Nanobody edits against a Subtercola phosphatase

The target is 2-phosphosulfolactate phosphatase from Subtercola, and the sequence used may cover just one domain of it.

Target sequence: MITPAPLAAQTNYQVRFGRGIDALQSVGAYADVVIWVDALPEPSGTDDLHEATGRRSANRGHDSHAHGWSELVGVPIIHADLTNRSAAAKWMLEKQVEAGDRVSVAVVAASDGVEDTLAAGSVIDALAALGIDFSSPEAAVVCASFTALKRAVGHLFSASIAGRALIAAHGEAGAQIVSDASGIDSQNSVVA

Starting nanobody: EVQLVESGGGVVQPGGSLRLSCAASGFTIDGEYMYWYRQAAGIERELIAYIIEGDYTVYVDSVKGRFTISRDNSENTMYLQMNSLRAEDTGLYYCARSDIPQTDLALRGEGIDHWGQGTLVTVSS

Here is the predicted structure of the unmutated complex.
Amino acid sequence: MITPAPLAAQTNYQVRFGRGIDALQSVGAYADVVIWVDALPEPSGTDDLHEATGRRSANRGHDSHAHGWSELVGVPIIHADLTNRSAAAKWMLEKQVEAGDRVSVAVVAASDGVEDTLAAGSVIDALAALGIDFSSPEAAVVCASFTALKRAVGHLFSASIAGRALIAAHGEAGAQIVSDASGIDSQNSVVA
Amino acid sequence: EVQLVESGGGVVQPGGSLRLSCAASGFTIDGEYMYWYRQAAGIERELIAYIIEGDYTVYVDSVKGRFTISRDNSENTMYLQMNSLRAEDTGLYYCARSDIPQTDLALRGEGIDHWGQGTLVTVSS
């Protein structure tokens, strides 16, 4: 007898939502694909924008968290944010066609931050635009936050706790990072 | 009354080309989820390509690179340009419409609210 999935996994829905690394197991492991959404880098990580030599936590023997997490979670993980949300949605639709059946997706925001919430909502919005829109209530609320606030995203990124931390740590360079990250569909490719 | 009428089928040699038309009436084709299916003898209909909002087009692997969907909103007509035809492309070709924005349903022929009558394509040497 197969044990029923926990309610947090949202398995009745095609598009699902979770927050933080724990959601990779509670939501992500039950989906066919995970889209990890991390819209802004950590302030300490950006101290190494000019050079990678100062980053201590990056010395894990593997080049990407997504690759290691995919092995642990047992499903593919891709990265998306505001800048490539439509490319990620197109990638998902093509996976569904290749499978010949529904492909479910867990959109996982890296944090509770405004930037990650809005970026995750933008991904869910892009999926819905392509007819991947059988969304859990959790995903629908996050999507609605993006659609309601879409025209203010640039301001909200710079005014967010994470955005302000980047600007405080790096001045103009931090402001540039925040500005670039708020560019809706400024990139055409997904990062696996 | 919603109607879809396919035309343009015929007999063609391998490597040849055909252009199918799907004339729509009773609704405006612009922005609609429109699909092409084909059915070989003794086999279930299979989705081969579709066009959705924003004129985004999607193709199954067996036709990708060879077939092209387009639509002409002024003529309220969808097209399927078929190039490099193969014997296995032989079958009855249907256009279809869905008013449900759940593309996974269409993969199983579900969620379709209107079908055309079909147009026959025969690829033989």
């Amino acid at each position: 007898m197969i044990t029923p999935a926990p309610l947090a996994a949202q398995t009745n829905y095609q598009v699902r939502f979770g927050r933080g690394i724990d959601a990779l197991q509670s939501v992500g492991a039950y989906a066919d694909v995970v889209i990890w959404v991390d819209a802004l880098p950590e302030p300490s990580g950006t101290d190494d924008l000019h050079e990678a030599t100062g980053r201590r936590s990056a010395n894990r023997g593997h080049d990407s968290h997504a690759h290691g997490w995919s092995e642990l979670v047992g499903v593919p993980i891709i990265h998306a944010d505001l800048t490539n949300r439509s490319a990620a949605a197109k990638w998902m639709l093509e996976k569904q066609v290749e499978a010949g059946d529904r492909v479910s997706v867990a959109v996982v925001a890296a944090s509770d931050g405004v930037e990650d919430t809005l970026a995750a909502g933008s991904v869910i919005d892009a999926l819905a635009a392509l007819g991947i829109d059988f969304s859990s209530p959790e995903a629908a609320v996050v999507c609605a936050s993006f659609t309601a606030l879409k025209r203010a995203v640039g301001h909200l990124f710079s005014a967010s706790i994470a955005g302000r931390a980047l600007i405080a740590a790096h001045g103009e360079a931090g402001a540039q990072i925040v500005s670039d990250a708020s560019g809706i569909d400024s990139q055409n490719s997904v990062v696996a | 009354e919603v109607q879809l009428v396919e035309s343009g089928g015929g007999v063609v040699q391998p490597g040849g080309s055909l252009r199918l038309s799907c004339a729509a009436s009773g609704f405006t084709i612009d922005g609609e989820y429109m699909y092409w299916y084909r059915q070989a003898a003794g086999i279930e209909r299979e989705l081969i390509a579709y066009i959705i909002e924003g004129d985004y087009t999607v193709y199954v692997d067996s036709v990708k690179g060879r077939f092209t969907i387009s639509r002409d909103n002024s003529e309220n007509t969808m097209y399927l340009q078929m190039n490099s035809l193969r014997a296995e492309d032989t079958g009855l070709y249907y256009c279809a419409r869905s008013d449900i924005p759940q593309t996974d349903l269409a993969l199983r022929g579900e969620g379709i609210d209107h079908w055309g009558q079909g147009t026959l394509v025969t690829v033989s040497s």

The site combines helical target residues, including Lys90, Leu93, Glu94, Gln96, Val97 and Leu130, with loops carrying Asp101, Arg102 and Gly131 through Phe134. The nanobody meets it mostly through its binding loops, CDR1, CDR2 and CDR3. Numbering runs sequentially along each chain rather than following an antibody scheme.

All structures and binding effects here are computed by a model, not measured in a laboratory. Each variant is built on, and compared with, the best design so far, called the incumbent.

1. Q: What does Asp104Ser do in CDR3?
A: Predicted affinity is lower. Binder Asp104 lies against target Gln96 and forms a salt bridge with target Arg102. The variant cannot be placed reliably, but losing that charge pair is a likely cause.

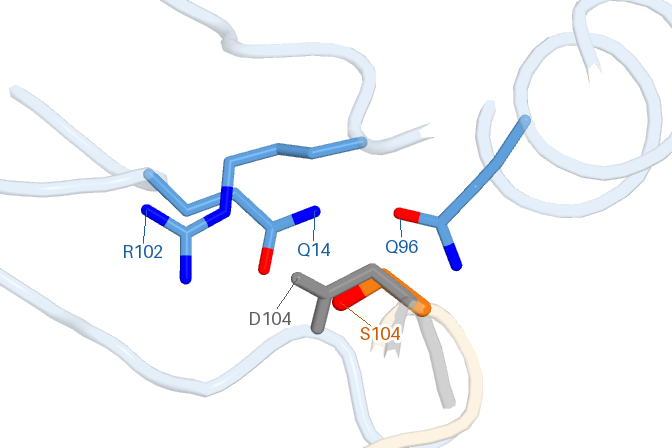
Asp104Ser overlaid on the earlier pose, with the old side chain gray, the new one orange, and target Gln14, Gln96 and Arg102 blue. Here and below, any dashes link polar atoms that lie close in one sampled model; only those that persist from model to model count as bonds in the text.

2. Q: How does Arg108Asn, further along CDR3, fare?
A: It lowers predicted affinity. Binder Arg108 makes a salt bridge with target Asp101, which a short, neutral asparagine could not reproduce. The variant's own contacts are uncertain.

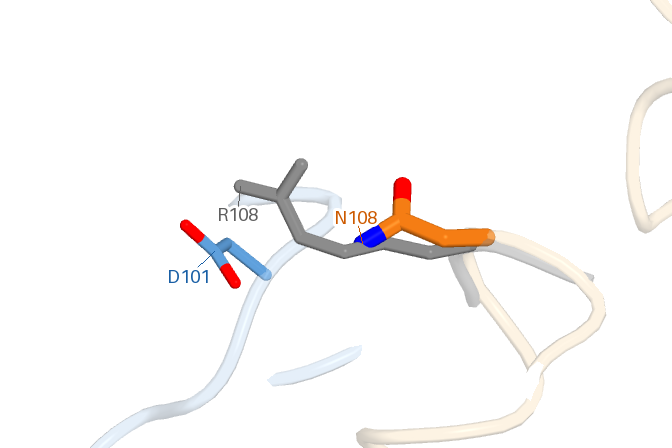
Arg108Asn overlaid on the earlier pose, with target Asp101.

3. Q: What happens with Tyr56Val in CDR2?
A: This variant has lower predicted affinity. The tyrosine rests against target Lys90, Leu93 and Leu130 and hydrogen-bonds to Glu94. No dependable pose emerges, but valine lacks the hydroxyl and is probably too small to cover that surface.

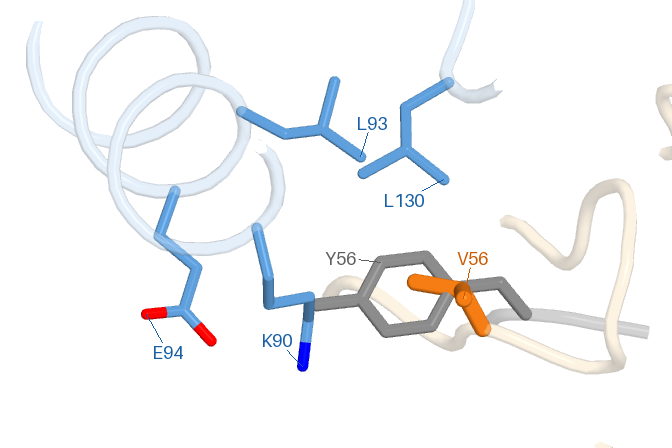
Tyr56Val with target Lys90, Leu93, Glu94 and Leu130.

4. Q: And Glu53Trp, in the same loop?
A: Predicted affinity comes out lower, so the starting design remains the incumbent. Binder Glu53 only grazes target Ala129, and the variant's placement is uncertain, so the contacts do not explain the loss.

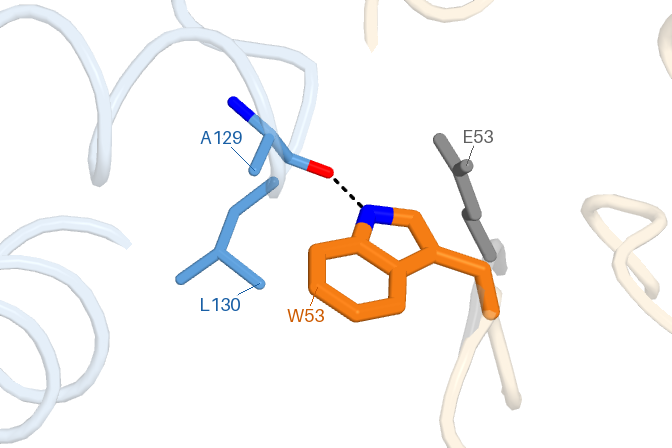
Glu53Trp beside target Ala129 and Leu130.

5. Q: What is the effect of Gln102Arg in CDR3?
A: Predicted affinity is much higher, and this becomes the incumbent. The glutamine only brushes target Arg102, Gly131, Asp133 and Phe134, whereas the arginine settles against Phe134. Arginine's long chain and flat, charged tip suit aromatic rings, which may outweigh repulsion from the target's own Arg102 nearby. Binder Asp104 also trades its contact with target Gln96 for one with Gln14.

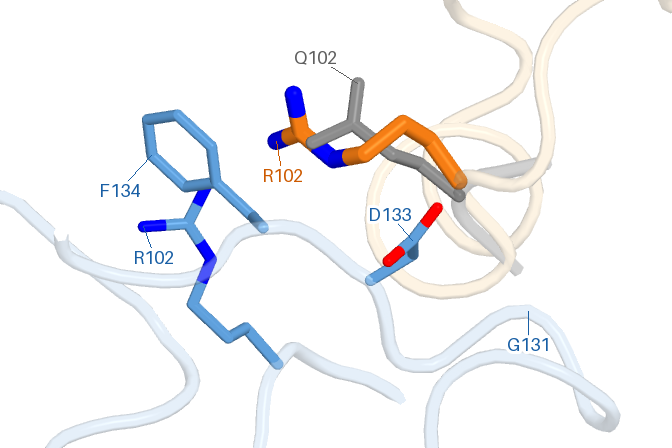
Gln102Arg with target Arg102, Gly131, Asp133 and Phe134.

6. Q: How does Tyr56Trp in CDR2 compare?
A: Its predicted affinity is much lower, and it has no trustworthy pose. The incumbent's tyrosine lies on target Lys90, Leu93 and Leu130. Since both a smaller and a larger hydrophobic residue lose ground, tyrosine's particular shape seems to matter.

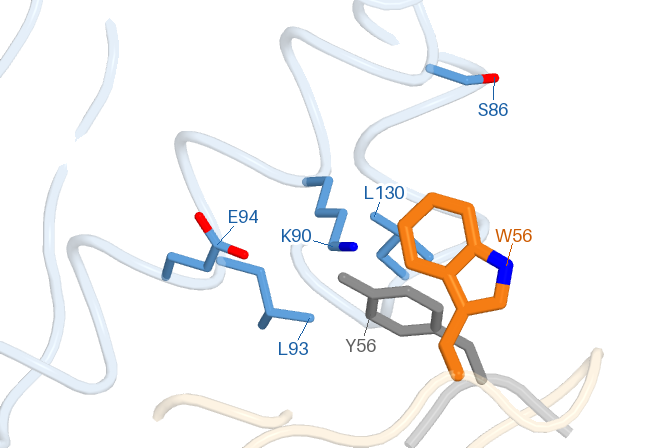
Tyr56Trp with target Ser86, Lys90, Leu93, Glu94 and Leu130.

7. Q: What about Asp104Trp in CDR3?
A: The result is far lower predicted affinity. The aspartate touches target Gln14 and pairs with target Arg102. Where tryptophan would sit is unclear, but like serine it removes the negative charge, a plausible shared cause.

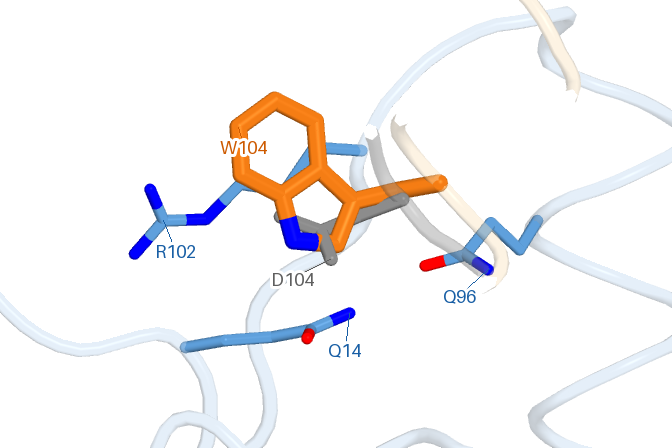
Asp104Trp near target Gln14, Gln96 and Arg102.

8. Q: What does the combination Tyr56Val+Asp104Trp give?
A: Predicted affinity is far lower, with no reliable pose. The variant presumably forfeits both the tyrosine's packing on the target helices and the aspartate's salt bridge to target Arg102. Each edit is also unfavorable alone.

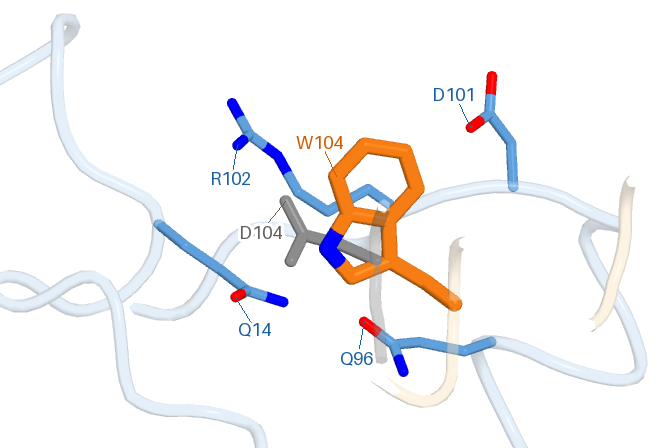
The Asp104Trp edit of this pair, with target Gln14, Gln96, Asp101 and Arg102.

9. Q: How does Leu107Pro in CDR3 turn out?
A: It leaves predicted affinity much lower. The leucine nestles against target Gln96, Gly100 and Asp101. Proline is shorter and restricts the backbone, so it could lose that packing or reshape the loop, though the modelled complex is too uncertain to tell.

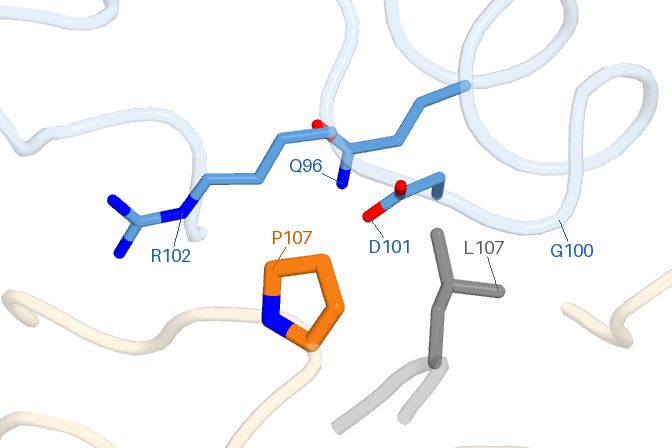
Leu107Pro with target Gln96, Gly100, Asp101 and Arg102.

10. Q: What follows from Arg108Lys, next door?
A: Predicted affinity is essentially unchanged, and the incumbent keeps its arginine. Both residues form a salt bridge with target Asp101. Alongside the asparagine result, this suggests that a long, positive side chain is what counts.

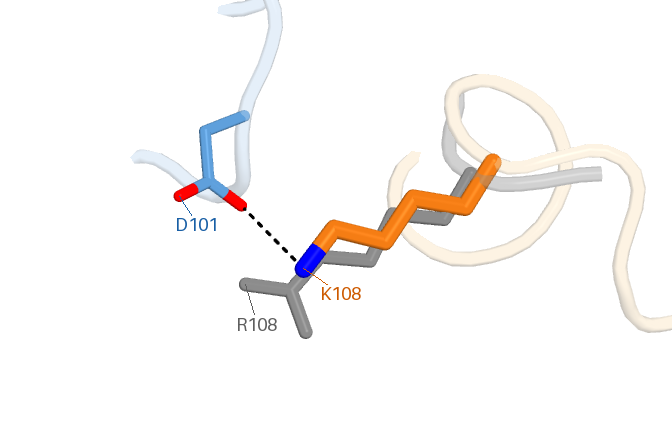
Arg108Lys beside target Asp101.

11. Q: What does Glu53Met+Arg102Leu do across CDR2 and CDR3?
A: The pair has much lower predicted affinity and cannot be positioned with confidence. In the incumbent, binder Glu53 skims target Ala129, while binder Arg102 leans on target Phe134. Losing the latter contact may matter, but this variant cannot separate the two edits.

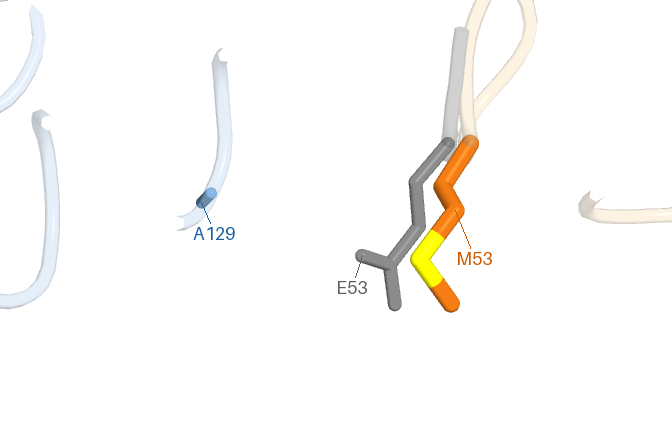
The Glu53Met edit overlaid on the earlier pose, with target Ala129.

12. Q: And Asp104Arg+Arg108His, both in CDR3?
A: Predicted affinity is again far lower. The original residues form salt bridges with target Arg102 and Asp101, respectively. There is no credible new pose, but an arginine at binder position 104 would probably face a like charge, and histidine is mostly neutral. Either edit could contribute.

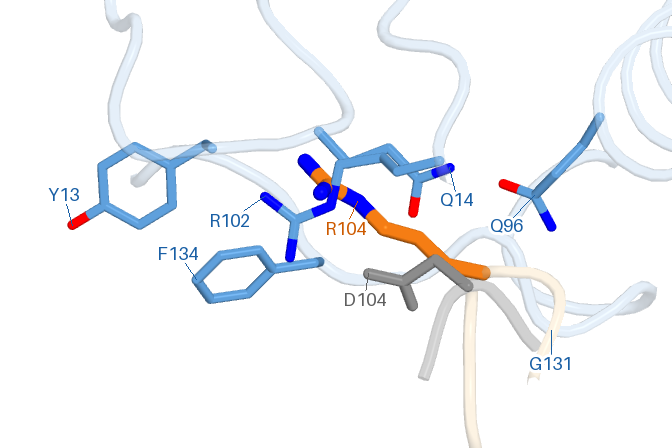
The Asp104Arg edit overlaid on the earlier pose, with target residues including Gln14, Gln96 and Arg102.

13. Q: How does Arg102His in CDR3 fare?
A: It makes predicted affinity much lower. The binder's arginine lies against target Phe134, close to target Arg102, while histidine's contacts are unresolved. Histidine should ease the repulsion, so the loss suggests that arginine's reach or charge is worth more than that relief.

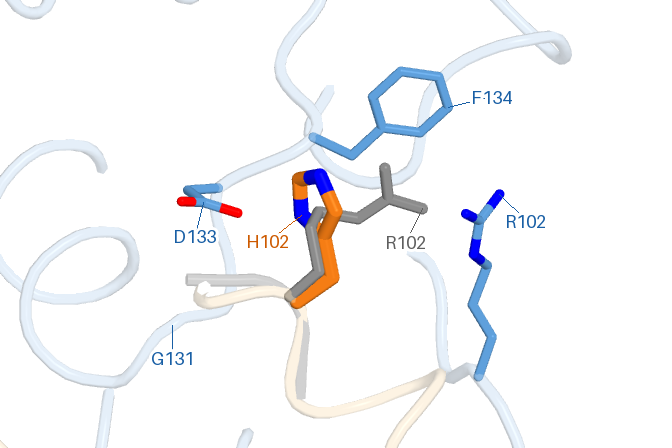
Arg102His with target Arg102, Gly131, Asp133 and Phe134.

14. Q: What happens with Tyr33Phe in CDR1?
A: Predicted affinity is higher, and the edit is carried forward. Tyrosine touches target Gly131 and hydrogen-bonds to its backbone. Phenylalanine gives up that bond but contacts both Leu130 and Gly131, so a purely nonpolar ring may fit better here. Elsewhere, binder Tyr50 gains contact with target Leu93, while binder Tyr56, Pro101 and Leu107 lose their packing against target Leu130, Asp133 and Gly100, respectively.

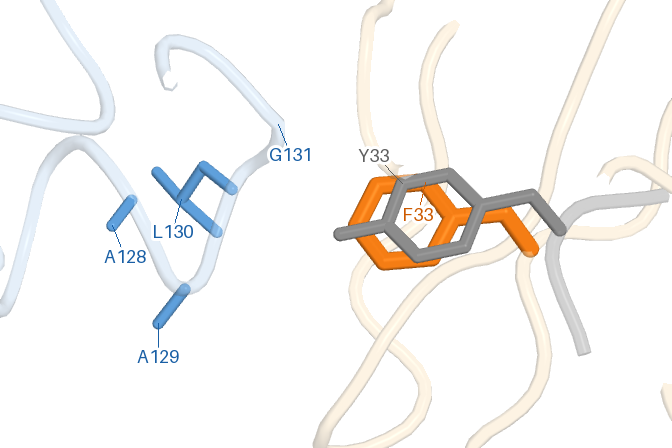
Tyr33Phe with target Ala128, Ala129, Leu130 and Gly131.

15. Q: What comes of Tyr50His+Pro101Arg, in CDR2 and CDR3?
A: Together they give higher predicted affinity, and both enter the incumbent. Binder Tyr50 rests on target Leu93 and Val97, which histidine only brushes. At binder position 101, proline grazes target Gly131, Ile132 and Asp133, and arginine touches Ala129, Gly131 and Asp133 just as lightly. Binder Glu53 now sits against target Ala129. These contacts do not clearly explain the gain, and neither edit can be credited alone.

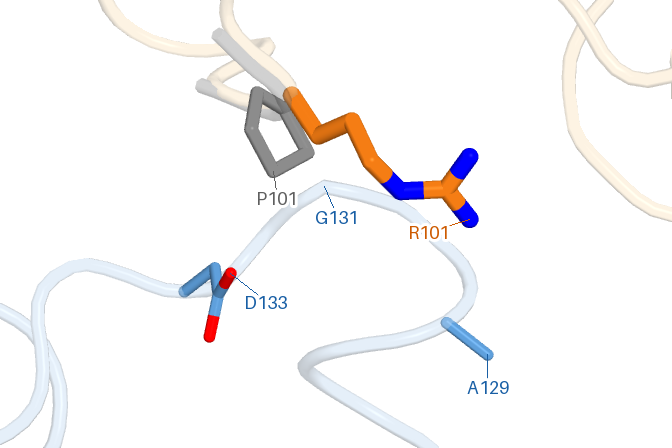
The Pro101Arg edit of this pair, with target Ala129, Gly131 and Asp133.

16. Q: How does Val58Lys in CDR2 compare?
A: Predicted affinity ends up far lower. Valine covers target Leu93 and Val97. Lysine keeps Leu93 but leaves Val97 and forms a salt bridge with target Glu94. Binder His50 gains contact with target Leu93, yet binder Tyr56 loses its hydrogen bond to Glu94 and binder Glu53 its packing against Ala129. The new charge pair apparently cannot repay the disruption around this hydrophobic patch.

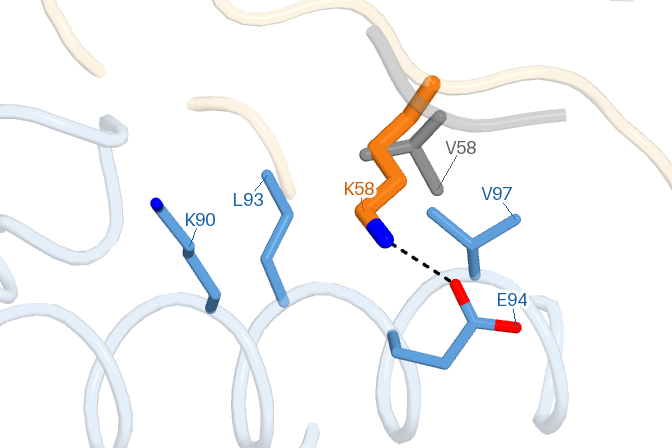
Val58Lys with target Lys90, Leu93, Glu94 and Val97.

17. Q: What does Arg102Ser do in CDR3?
A: This variant shows much lower predicted affinity. Serine hydrogen-bonds to target Asp133 and removes the like-charge encounter with target Arg102, but it gives up the contact with Phe134. The binder's framework Lys64 also loses its salt bridge to target Glu94. As with glutamine and histidine, a shorter side chain seems a poor substitute for arginine.

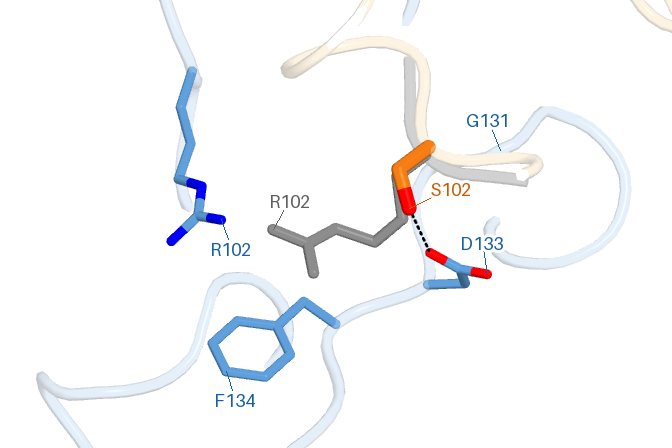
Arg102Ser with target Arg102, Gly131, Asp133 and Phe134.

The best design overall is variant 15, which carries Tyr33Phe+Tyr50His+Pro101Arg+Gln102Arg relative to the start. Its predicted affinity is much higher than the starting design's, and its interface is modelled with confidence.

Final nanobody: EVQLVESGGGVVQPGGSLRLSCAASGFTIDGEFMYWYRQAAGIERELIAHIIEGDYTVYVDSVKGRFTISRDNSENTMYLQMNSLRAEDTGLYYCARSDIRRTDLALRGEGIDHWGQGTLVTVSS

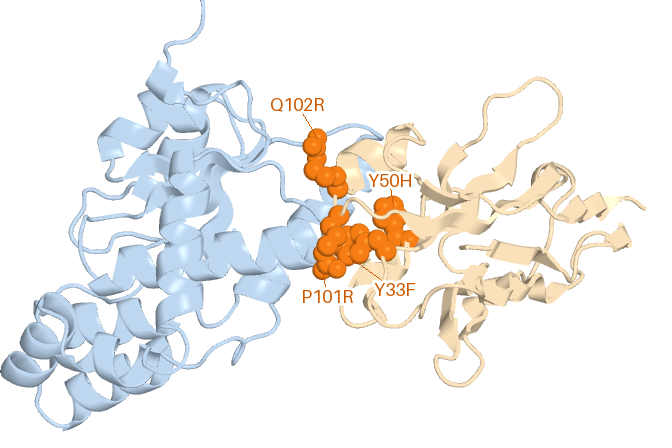
The final complex, with the target pale blue, the binder pale orange, and side chains that differ from the start as orange spheres.

On the target's helices, the predictions favor well-fitted nonpolar contacts. Binder Tyr56 covers target Lys90 and Leu93 while hydrogen-bonding to Glu94, binder Val58 covers Leu93 and Val97, and binder Phe33 and Ile52 meet Leu130. Binder His50 and Arg101 are favored as a pair, for unclear reasons.

Along the target's loops, the predictions favor arginine at binder position 102 against target Phe134, aspartate at 104 opposite target Arg102, and leucine at 107 against target Gln96 and Asp101. Binder Thr103, never varied, adds hydrogen bonds to target Gln96 and the Gly131 backbone. Arginine or lysine suits binder position 108, although its salt bridge is not among the final design's contacts.

The predictions argue against swapping binder Tyr56 for a smaller or bulkier residue, removing the charge at 104, shortening the side chain at 102, or placing tryptophan at 53, lysine at 58 or proline at 107. At this site, they repeatedly prefer good packing to an added polar contact that comes at its expense.